# Mutating a nanobody against an OmpA-like domain

The starting nanobody used all three CDR loops and part of its framework to meet the strands and loops of its target, an OmpA-like domain-containing protein from a Deltaproteobacteria bacterium. All structures and mutational effects described here were computed, not measured.

Target: MVAPVSIYFDFDSSTISDEGRSKLQSFYEAARRSDLPVRIEGNCDERGTAEYNLALGQRRADAAKKYLVNLGMDGSRIRTVSNGKEKPRGQGHDEDGWRENRRDDVQPEG

Starting nanobody: DVQLVESGGGLVQPGGSLRLSCAASESISNVFFLAWYRQGPGEQRELVAVIFSGGRTDYADSVKGRFTISRDNAKNMVYLLMSNLRPEDTAVYYCNRDGEGPWGQGTQVTVSS

Modelled complex:
Amino acid sequence: MVAPVSIYFDFDSSTISDEGRSKLQSFYEAARRSDLPVRIEGNCDERGTAEYNLALGQRRADAAKKYLVNLGMDGSRIRTVSNGKEKPRGQGHDEDGWRENRRDDVQPEG
Amino acid sequence: DVQLVESGGGLVQPGGSLRLSCAASESISNVFFLAWYRQGPGEQRELVAVIFSGGRTDYADSVKGRFTISRDNAKNMVYLLMSNLRPEDTAVYYCNRDGEGPWGQGTQVTVSS
């Protein structure tokens, strides 16, 4: 069973942190023994336009995909989707809420 | 903060069944996944079953075919139906969202003859 993971980003960034890379490496090690597809959903906090955040979410998802491919995963297994700011996890209008929303959600998809 | 309260554990004989419940204090419809974990005596907490926001489920090999995770978003409930229980299923069972804290107190399941 491959556990899903979330990785988090700084404001307006799609750069994967050290913690994010560690989580993706652990995901890869579990997932490389499987032929299941992988889904990556990119997400943003509420600040900025819907269009800007749709693009930022896509960049975040694509960055995680690129990292998994660099580790050795076949890119054809990986689908990326952006939710922009439209599926918030954190509800507060402050850094605590926004930090929860600046994320990729990575899961095996069967 | 979201609070998750597990219930439904107990003592059962091998081959028996239990249904665990998990009540959430907030809406669960926006979460990435909901999951049941378990921790046996002297063991690390392990992922047992997961249900994603779209309804897809997955299970640890040790419980596949015997356990069923489900959710009721309107009631903010997560369930784990456990059947054909074995002594190795003895553990404290925890419900969690997104694999991240906070963790509840759990509910004890003991499978013994």

Numbering is sequential along each chain, with no antibody scheme. The binder's F32 and F33 (CDR1) and F52 (CDR2) gathered around target P4, while its L47, V50 and D58 lay against target M1. From CDR3, D98 formed a salt bridge with target R89, and E100 hydrogen-bonded to target Y8. Each step was compared with the parent sequence, the best design up to that point.

## Step 1: F32Y

Binder F32 rested against target P4, D105, V106 and Q107. With tyrosine there, predicted affinity fell sharply. No reliable pose emerged, so the cost of the added hydroxyl could not be traced to a contact.

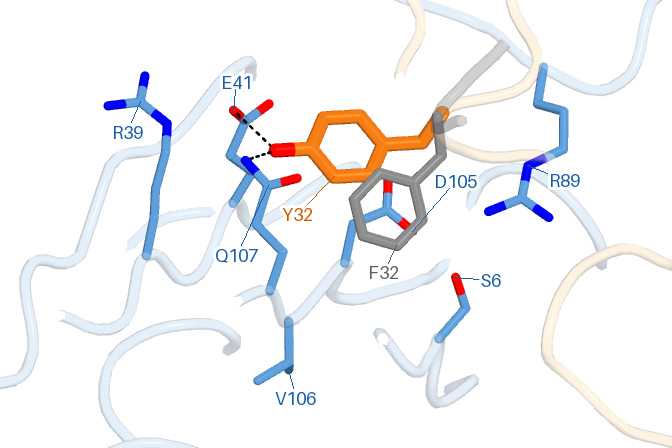
F32Y near target D105, V106 and Q107, with the old side chain gray, the new one orange and target residues blue. Throughout, dashed lines are the polar contacts of just the one model drawn; only those that persist from model to model count as bonds in the text.

## Step 2: E100L

Leucine replaced binder E100, the hydrogen-bond partner of target Y8. Predicted binding was much weaker, and the complex could not be modelled with confidence. Leucine's side chain cannot accept that bond, which may have mattered.

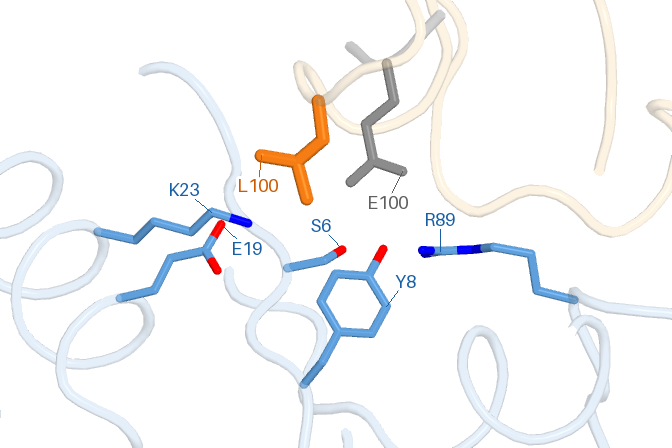
E100L beside target Y8 and K23.

## Step 3: N30G

Binder N30 only grazed target P88 and Q91. The glycine variant was expected to be a far weaker binder. Its placement was uncertain, and such faint original contacts did not explain the loss.

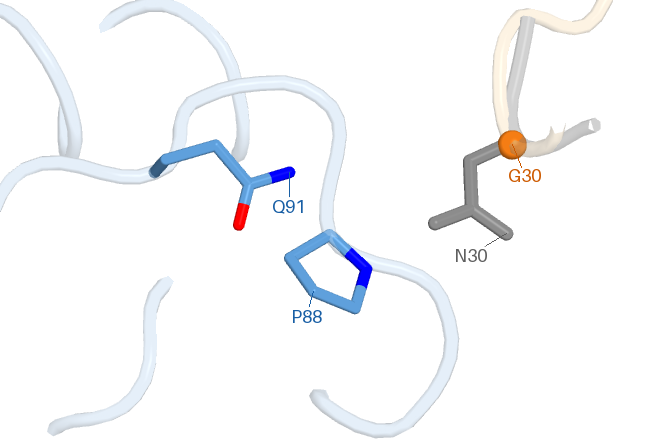
N30G near target P88 and Q91.

## Step 4: F32N

Binder F32, lying on target P4 and D105 through Q107, became asparagine. Predicted affinity rose greatly, and this variant became the parent sequence.

In a shifted pose, N32 hydrogen-bonded to target E41 and D105, while binder N30 reached target K87 and the P88 backbone. CDR3 lost its salt bridge to target R89 and its bond to target Y8. A small amide probably suited this polar patch better than an aromatic ring.

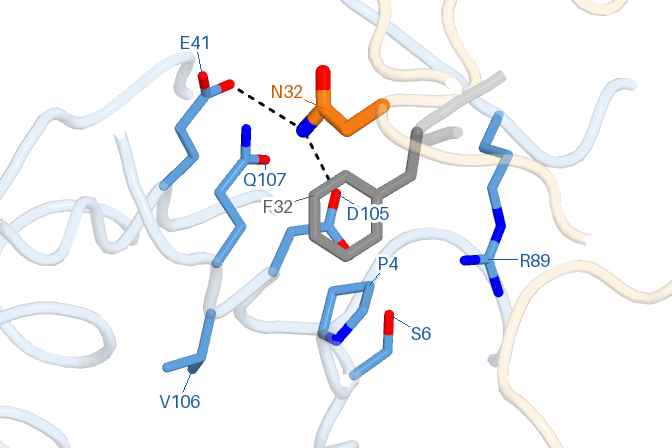
F32N among target P4, E41, D105 and Q107.

## Step 5: V31P/F52I/Y59D

Binder V31 leaned on target R89, F52 covered target P4, Q107 and P108, and Y59 brushed target M1. Predicted binding was stronger, and all three mutations were carried into the new parent sequence.

I52 kept the same partners, while P31 and D59 made only faint contact. The pose moved again: binder S29 bonded to target Q91, the N30 backbone bonded to target R89, and N32 exchanged its bonds to target E41 and D105 for others, including one to the V5 backbone. Proline may have reshaped CDR1, but no mutation could be credited alone.

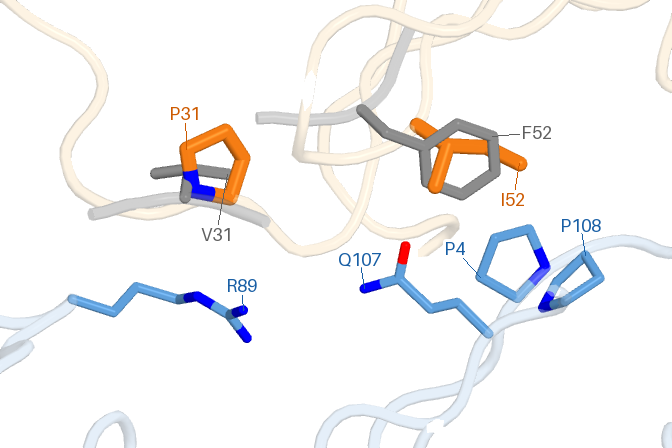
F52I and V31P with target P4, R89, Q107 and P108.

## Step 6: N32Y

Binder N32 now hydrogen-bonded to target S6 and the backbones of V5 and V106. Tyrosine lowered predicted affinity steeply. In an altered pose, Y32 lay against target R89 and bonded to its backbone, suggesting that the ring did not fit the amide's site.

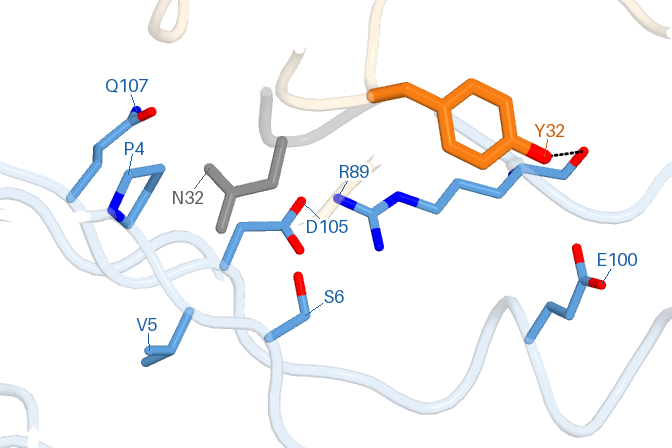
N32Y with target V5, S6, R89 and D105.

## Step 7: N32I

The same binder asparagine, bonded to target V5, S6 and V106, became isoleucine. The result was expected to be a much weaker binder and had no dependable pose. Isoleucine is close to asparagine in size, so polarity probably mattered too.

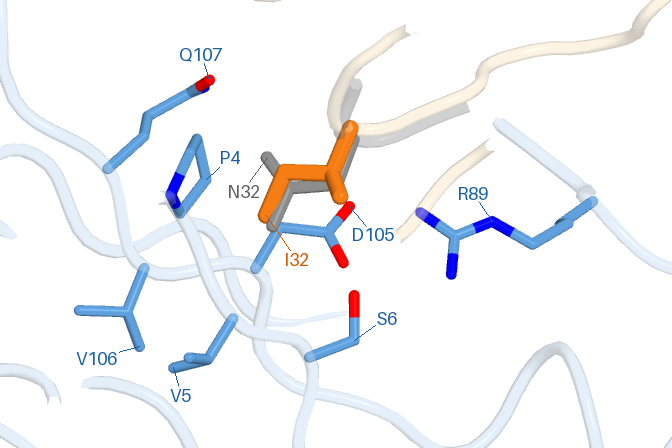
N32I beside target V5, S6 and V106.

## Step 8: N30H/F33Y/D58E

Binder N30 held the target loop from K87 to R89, F33 touched target P4, and D58 touched target M1. Predicted binding became far weaker. Y33 and E58 kept those partners, but H30 lost target P88 and binder L47 left target A3. The damage could not be assigned to one mutation.

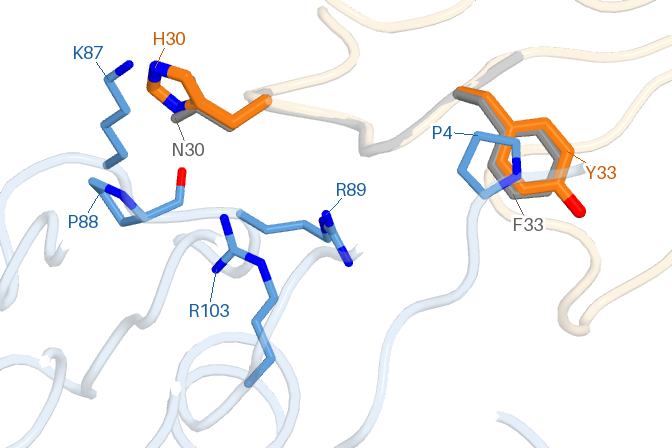
N30H and F33Y near target P4, K87, P88 and R89.

## Step 9: R56L

Binder R56 lay against G110, the target's last residue. Predicted affinity fell with leucine, which hardly reached G110, although binder N32 gained a bond to target Q107. Arginine's length or positive charge may have suited the chain end better.

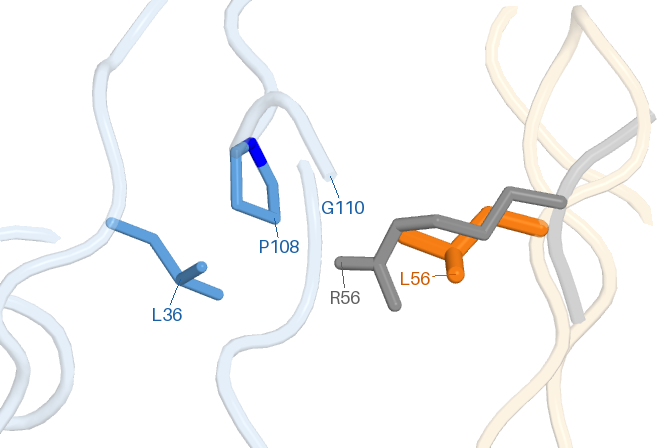
R56L near target P108 and G110.

## Step 10: N30W

Tryptophan replaced binder N30, which nestled against target K87 and bonded to the P88 backbone. Predicted affinity dropped a long way. W30 found no lasting contact, the pose shifted, and binder N32 lost its bonds to target V5 and S6. The bulky ring probably displaced CDR1.

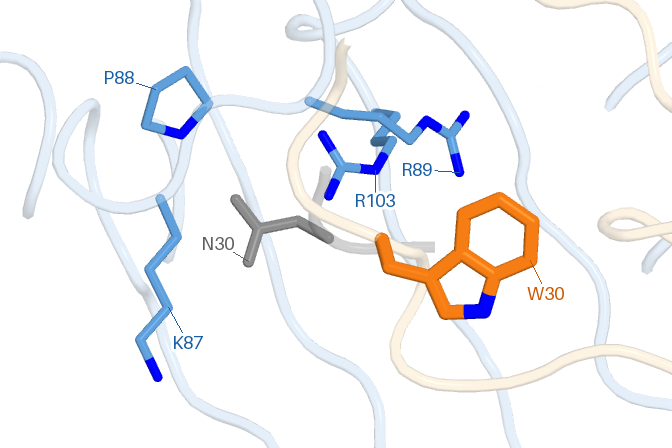
N30W beside target K87, P88 and R89.

## Step 11: F33L

Binder F33 sat on target P4. With leucine, predicted binding was far weaker, and no trustworthy pose was found. Aromatic faces pack well against proline, so hydrophobicity alone may not have been enough.

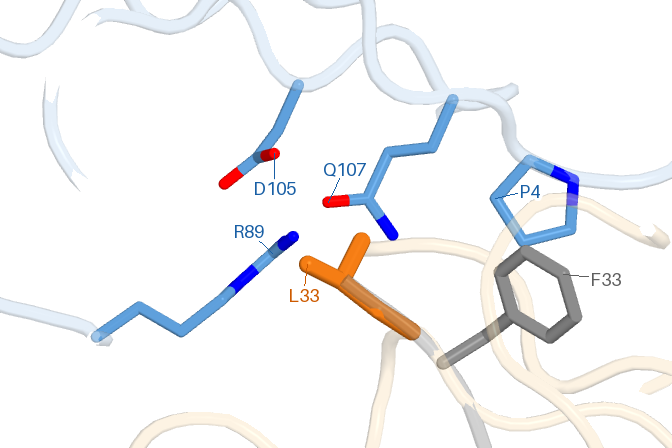
F33L near target P4 and D105.

## Step 12: S53R/D59Y/E100R

Binder S53 and D59 skimmed target Q107 and M1, respectively. In this parent sequence, binder E100 bonded to target Y8 and formed a salt bridge with target K23. The triple mutant was expected to be a much weaker binder.

R53 paired with target E41 and D105 but approached the positive R89 and R103. Binder R100 paired with the target's own E100, giving up the K23 bridge and Y8 bond. Repulsion and lost contacts may together have outweighed the new salt bridges.

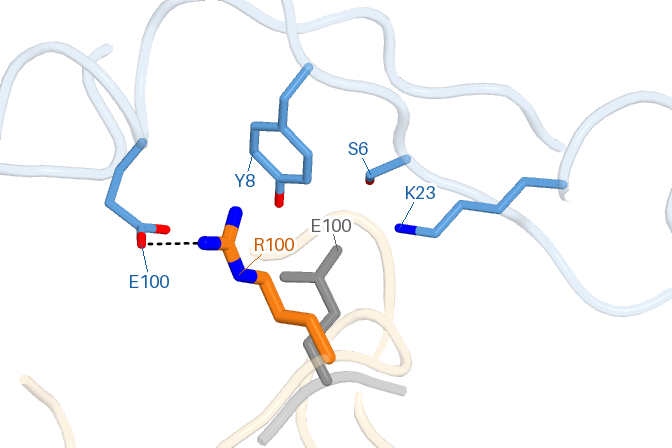
Binder E100R with target Y8, K23 and E100.

## Step 13: E100Y

Binder E100, the partner of target Y8 and K23, was changed alone to tyrosine. Predicted affinity fell heavily. Y100 merely rested on K23. Like the leucine and arginine variants, this suggested a need for the carboxylate.

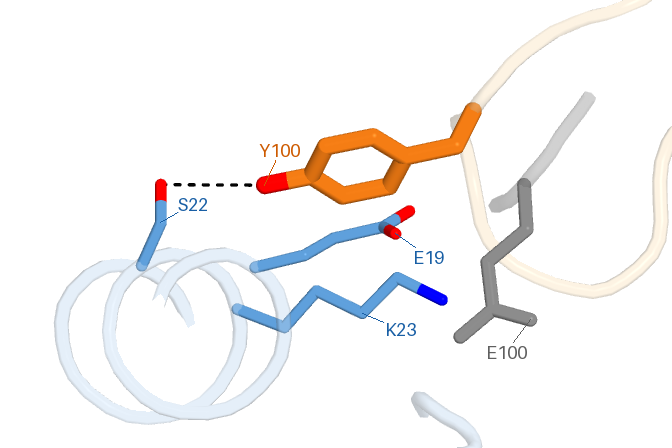
E100Y near target E19, S22 and K23, with the old binder overlaid on the new pose.

## Step 14: D59N

Binder D59 made glancing contact with target M1. Asparagine left predicted affinity essentially unchanged, and the parent sequence kept D59. N59 was equally peripheral, so the charge seemed to matter little.

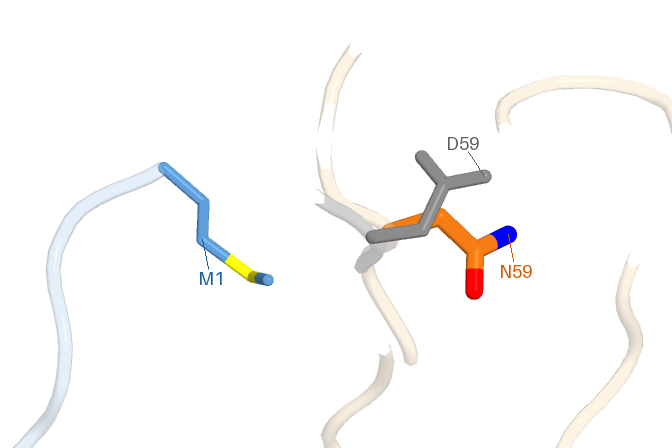
D59N beside target M1.

## Step 15: F33I/D58F/D98E

Binder F33 and D58 touched target P4 and M1, respectively, and D98 formed a salt bridge with target R89. Predicted binding was much weaker, with no reliable pose. Given F33L, losing the ring was a plausible cause, though not isolated here.

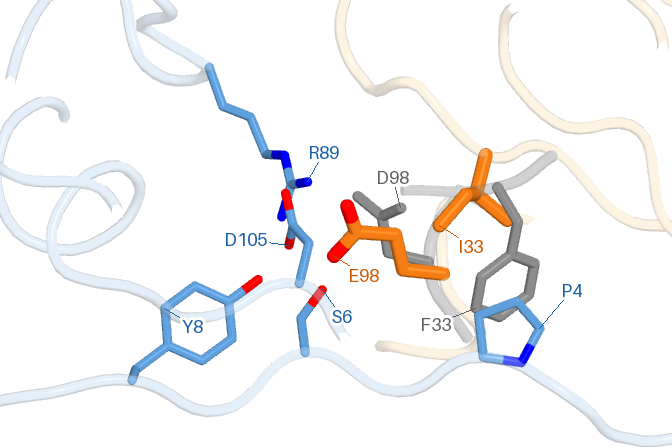
D98E and F33I near target P4 and R89, with the variant overlaid on the earlier design's pose.

## Step 16: P31Q

Binder P31 scarcely met target R89. The glutamine variant was expected to be a weaker binder. Q31 pressed on R89, but the bonds gained in step 5 by binder S29, N30 and N32 to target Q91, R89 and V5 disappeared. Proline therefore probably helped by positioning its neighbours.

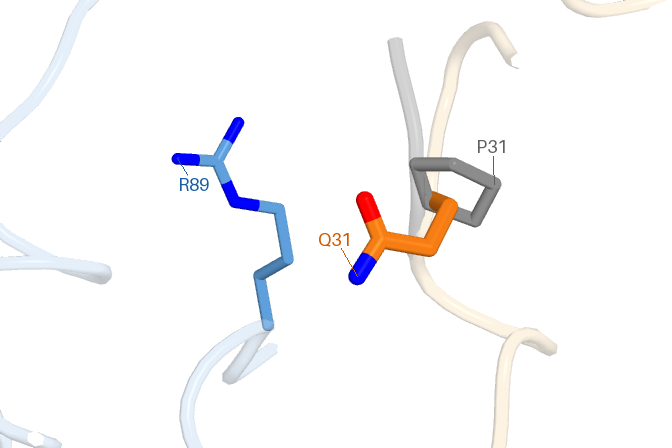
P31Q beside target R89.

## Step 17: S29N/F33L/D58Q

Binder S29 touched target R89 and bonded to Q91, while binder F33 and D58 met target P4 and M1. Predicted affinity fell sharply, and the pose was unresolved. F33L had been very costly alone, so little could be learned about the other two mutations.

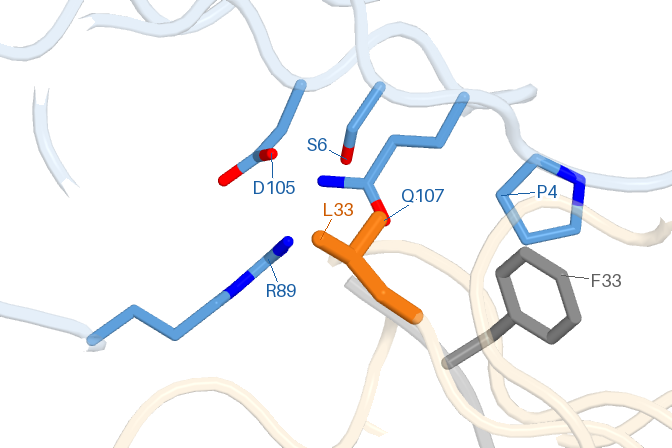
F33L with target P4, S6 and D105.

## Step 18: N30D/N32Y/D59Y

Binder N30 gripped target K87 through R89, N32 bonded to target V5, S6 and V106, and D59 brushed target M1. Predicted binding was weaker. In a shifted pose, D30 had no stable partner, Y59 stayed peripheral, and Y32 bonded to target E100 and the R89 backbone. These bonds apparently did not replace those of the two asparagines.

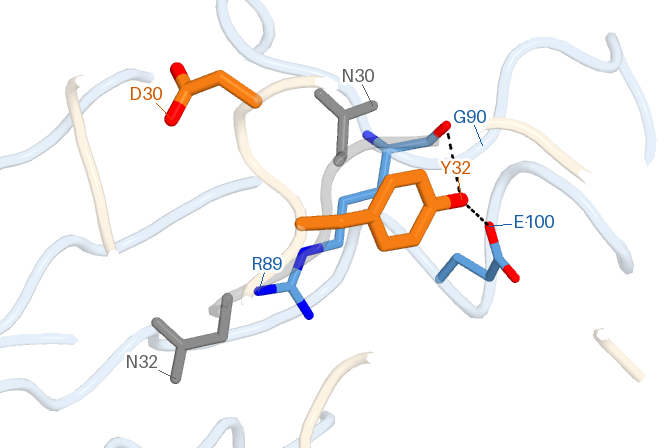
N32Y and N30D near target R89, G90 and E100, with the old binder overlaid on the new pose.

## Step 19: S29G

Binder S29 lay on target R89 and hydrogen-bonded to target Q91. Removing its side chain made predicted binding far weaker. G29 held no lasting contact, and binder N30 lost its packing on target P88 and its backbone bond to target R89. A missing hydroxyl and a looser loop could both have contributed.

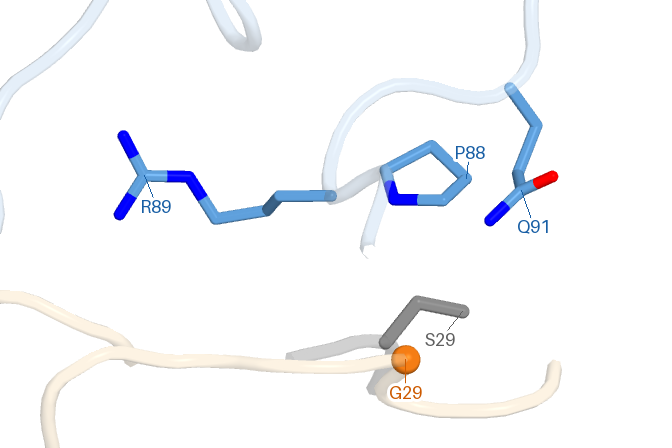
S29G near target P88, R89 and Q91.

## The final design

The best design was the parent sequence from step 5, V31P/F32N/F52I/Y59D relative to the start. It was expected to be a much stronger binder than the starting nanobody, and its interface was modelled with confidence.

Final nanobody: DVQLVESGGGLVQPGGSLRLSCAASESISNPNFLAWYRQGPGEQRELVAVIISGGRTDDADSVKGRFTISRDNAKNMVYLLMSNLRPEDTAVYYCNRDGEGPWGQGTQVTVSS

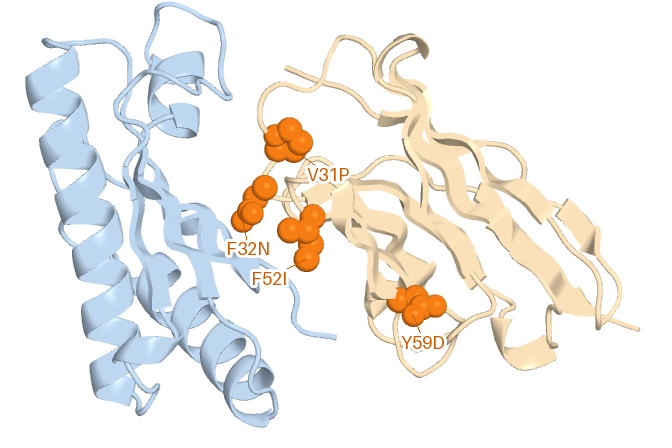
The final complex, with the target pale blue, the binder pale orange and side chains that differ from the start as orange spheres.

## What this target wants from a binder

The predictions favored small polar side chains in CDR1: N32 to bond with target V5, S6 and V106, and S29 and N30 to hold the target loop from K87 to Q91. Binder P31 appeared to position them. Beside these, the preferred design placed F33 and I52 on target P4, with L47, V50 and D58 against target M1, although positions 52 and 58 were never changed alone and 47 and 50 never at all.

Among charged residues, the predictions favored binder E100 facing target Y8 and K23, and binder R56 reaching target G110. Binder D98 paired with target R89, while binder position 59 accepted aspartate or asparagine equally.

In the binder, the predictions argued against aromatic or hydrophobic residues at 32, glycine at 29 or 30, a bulky ring at 30, leucine at 33 and loss of the acid at 100. New contacts tended not to pay when they came at the expense of this hydrogen-bond network.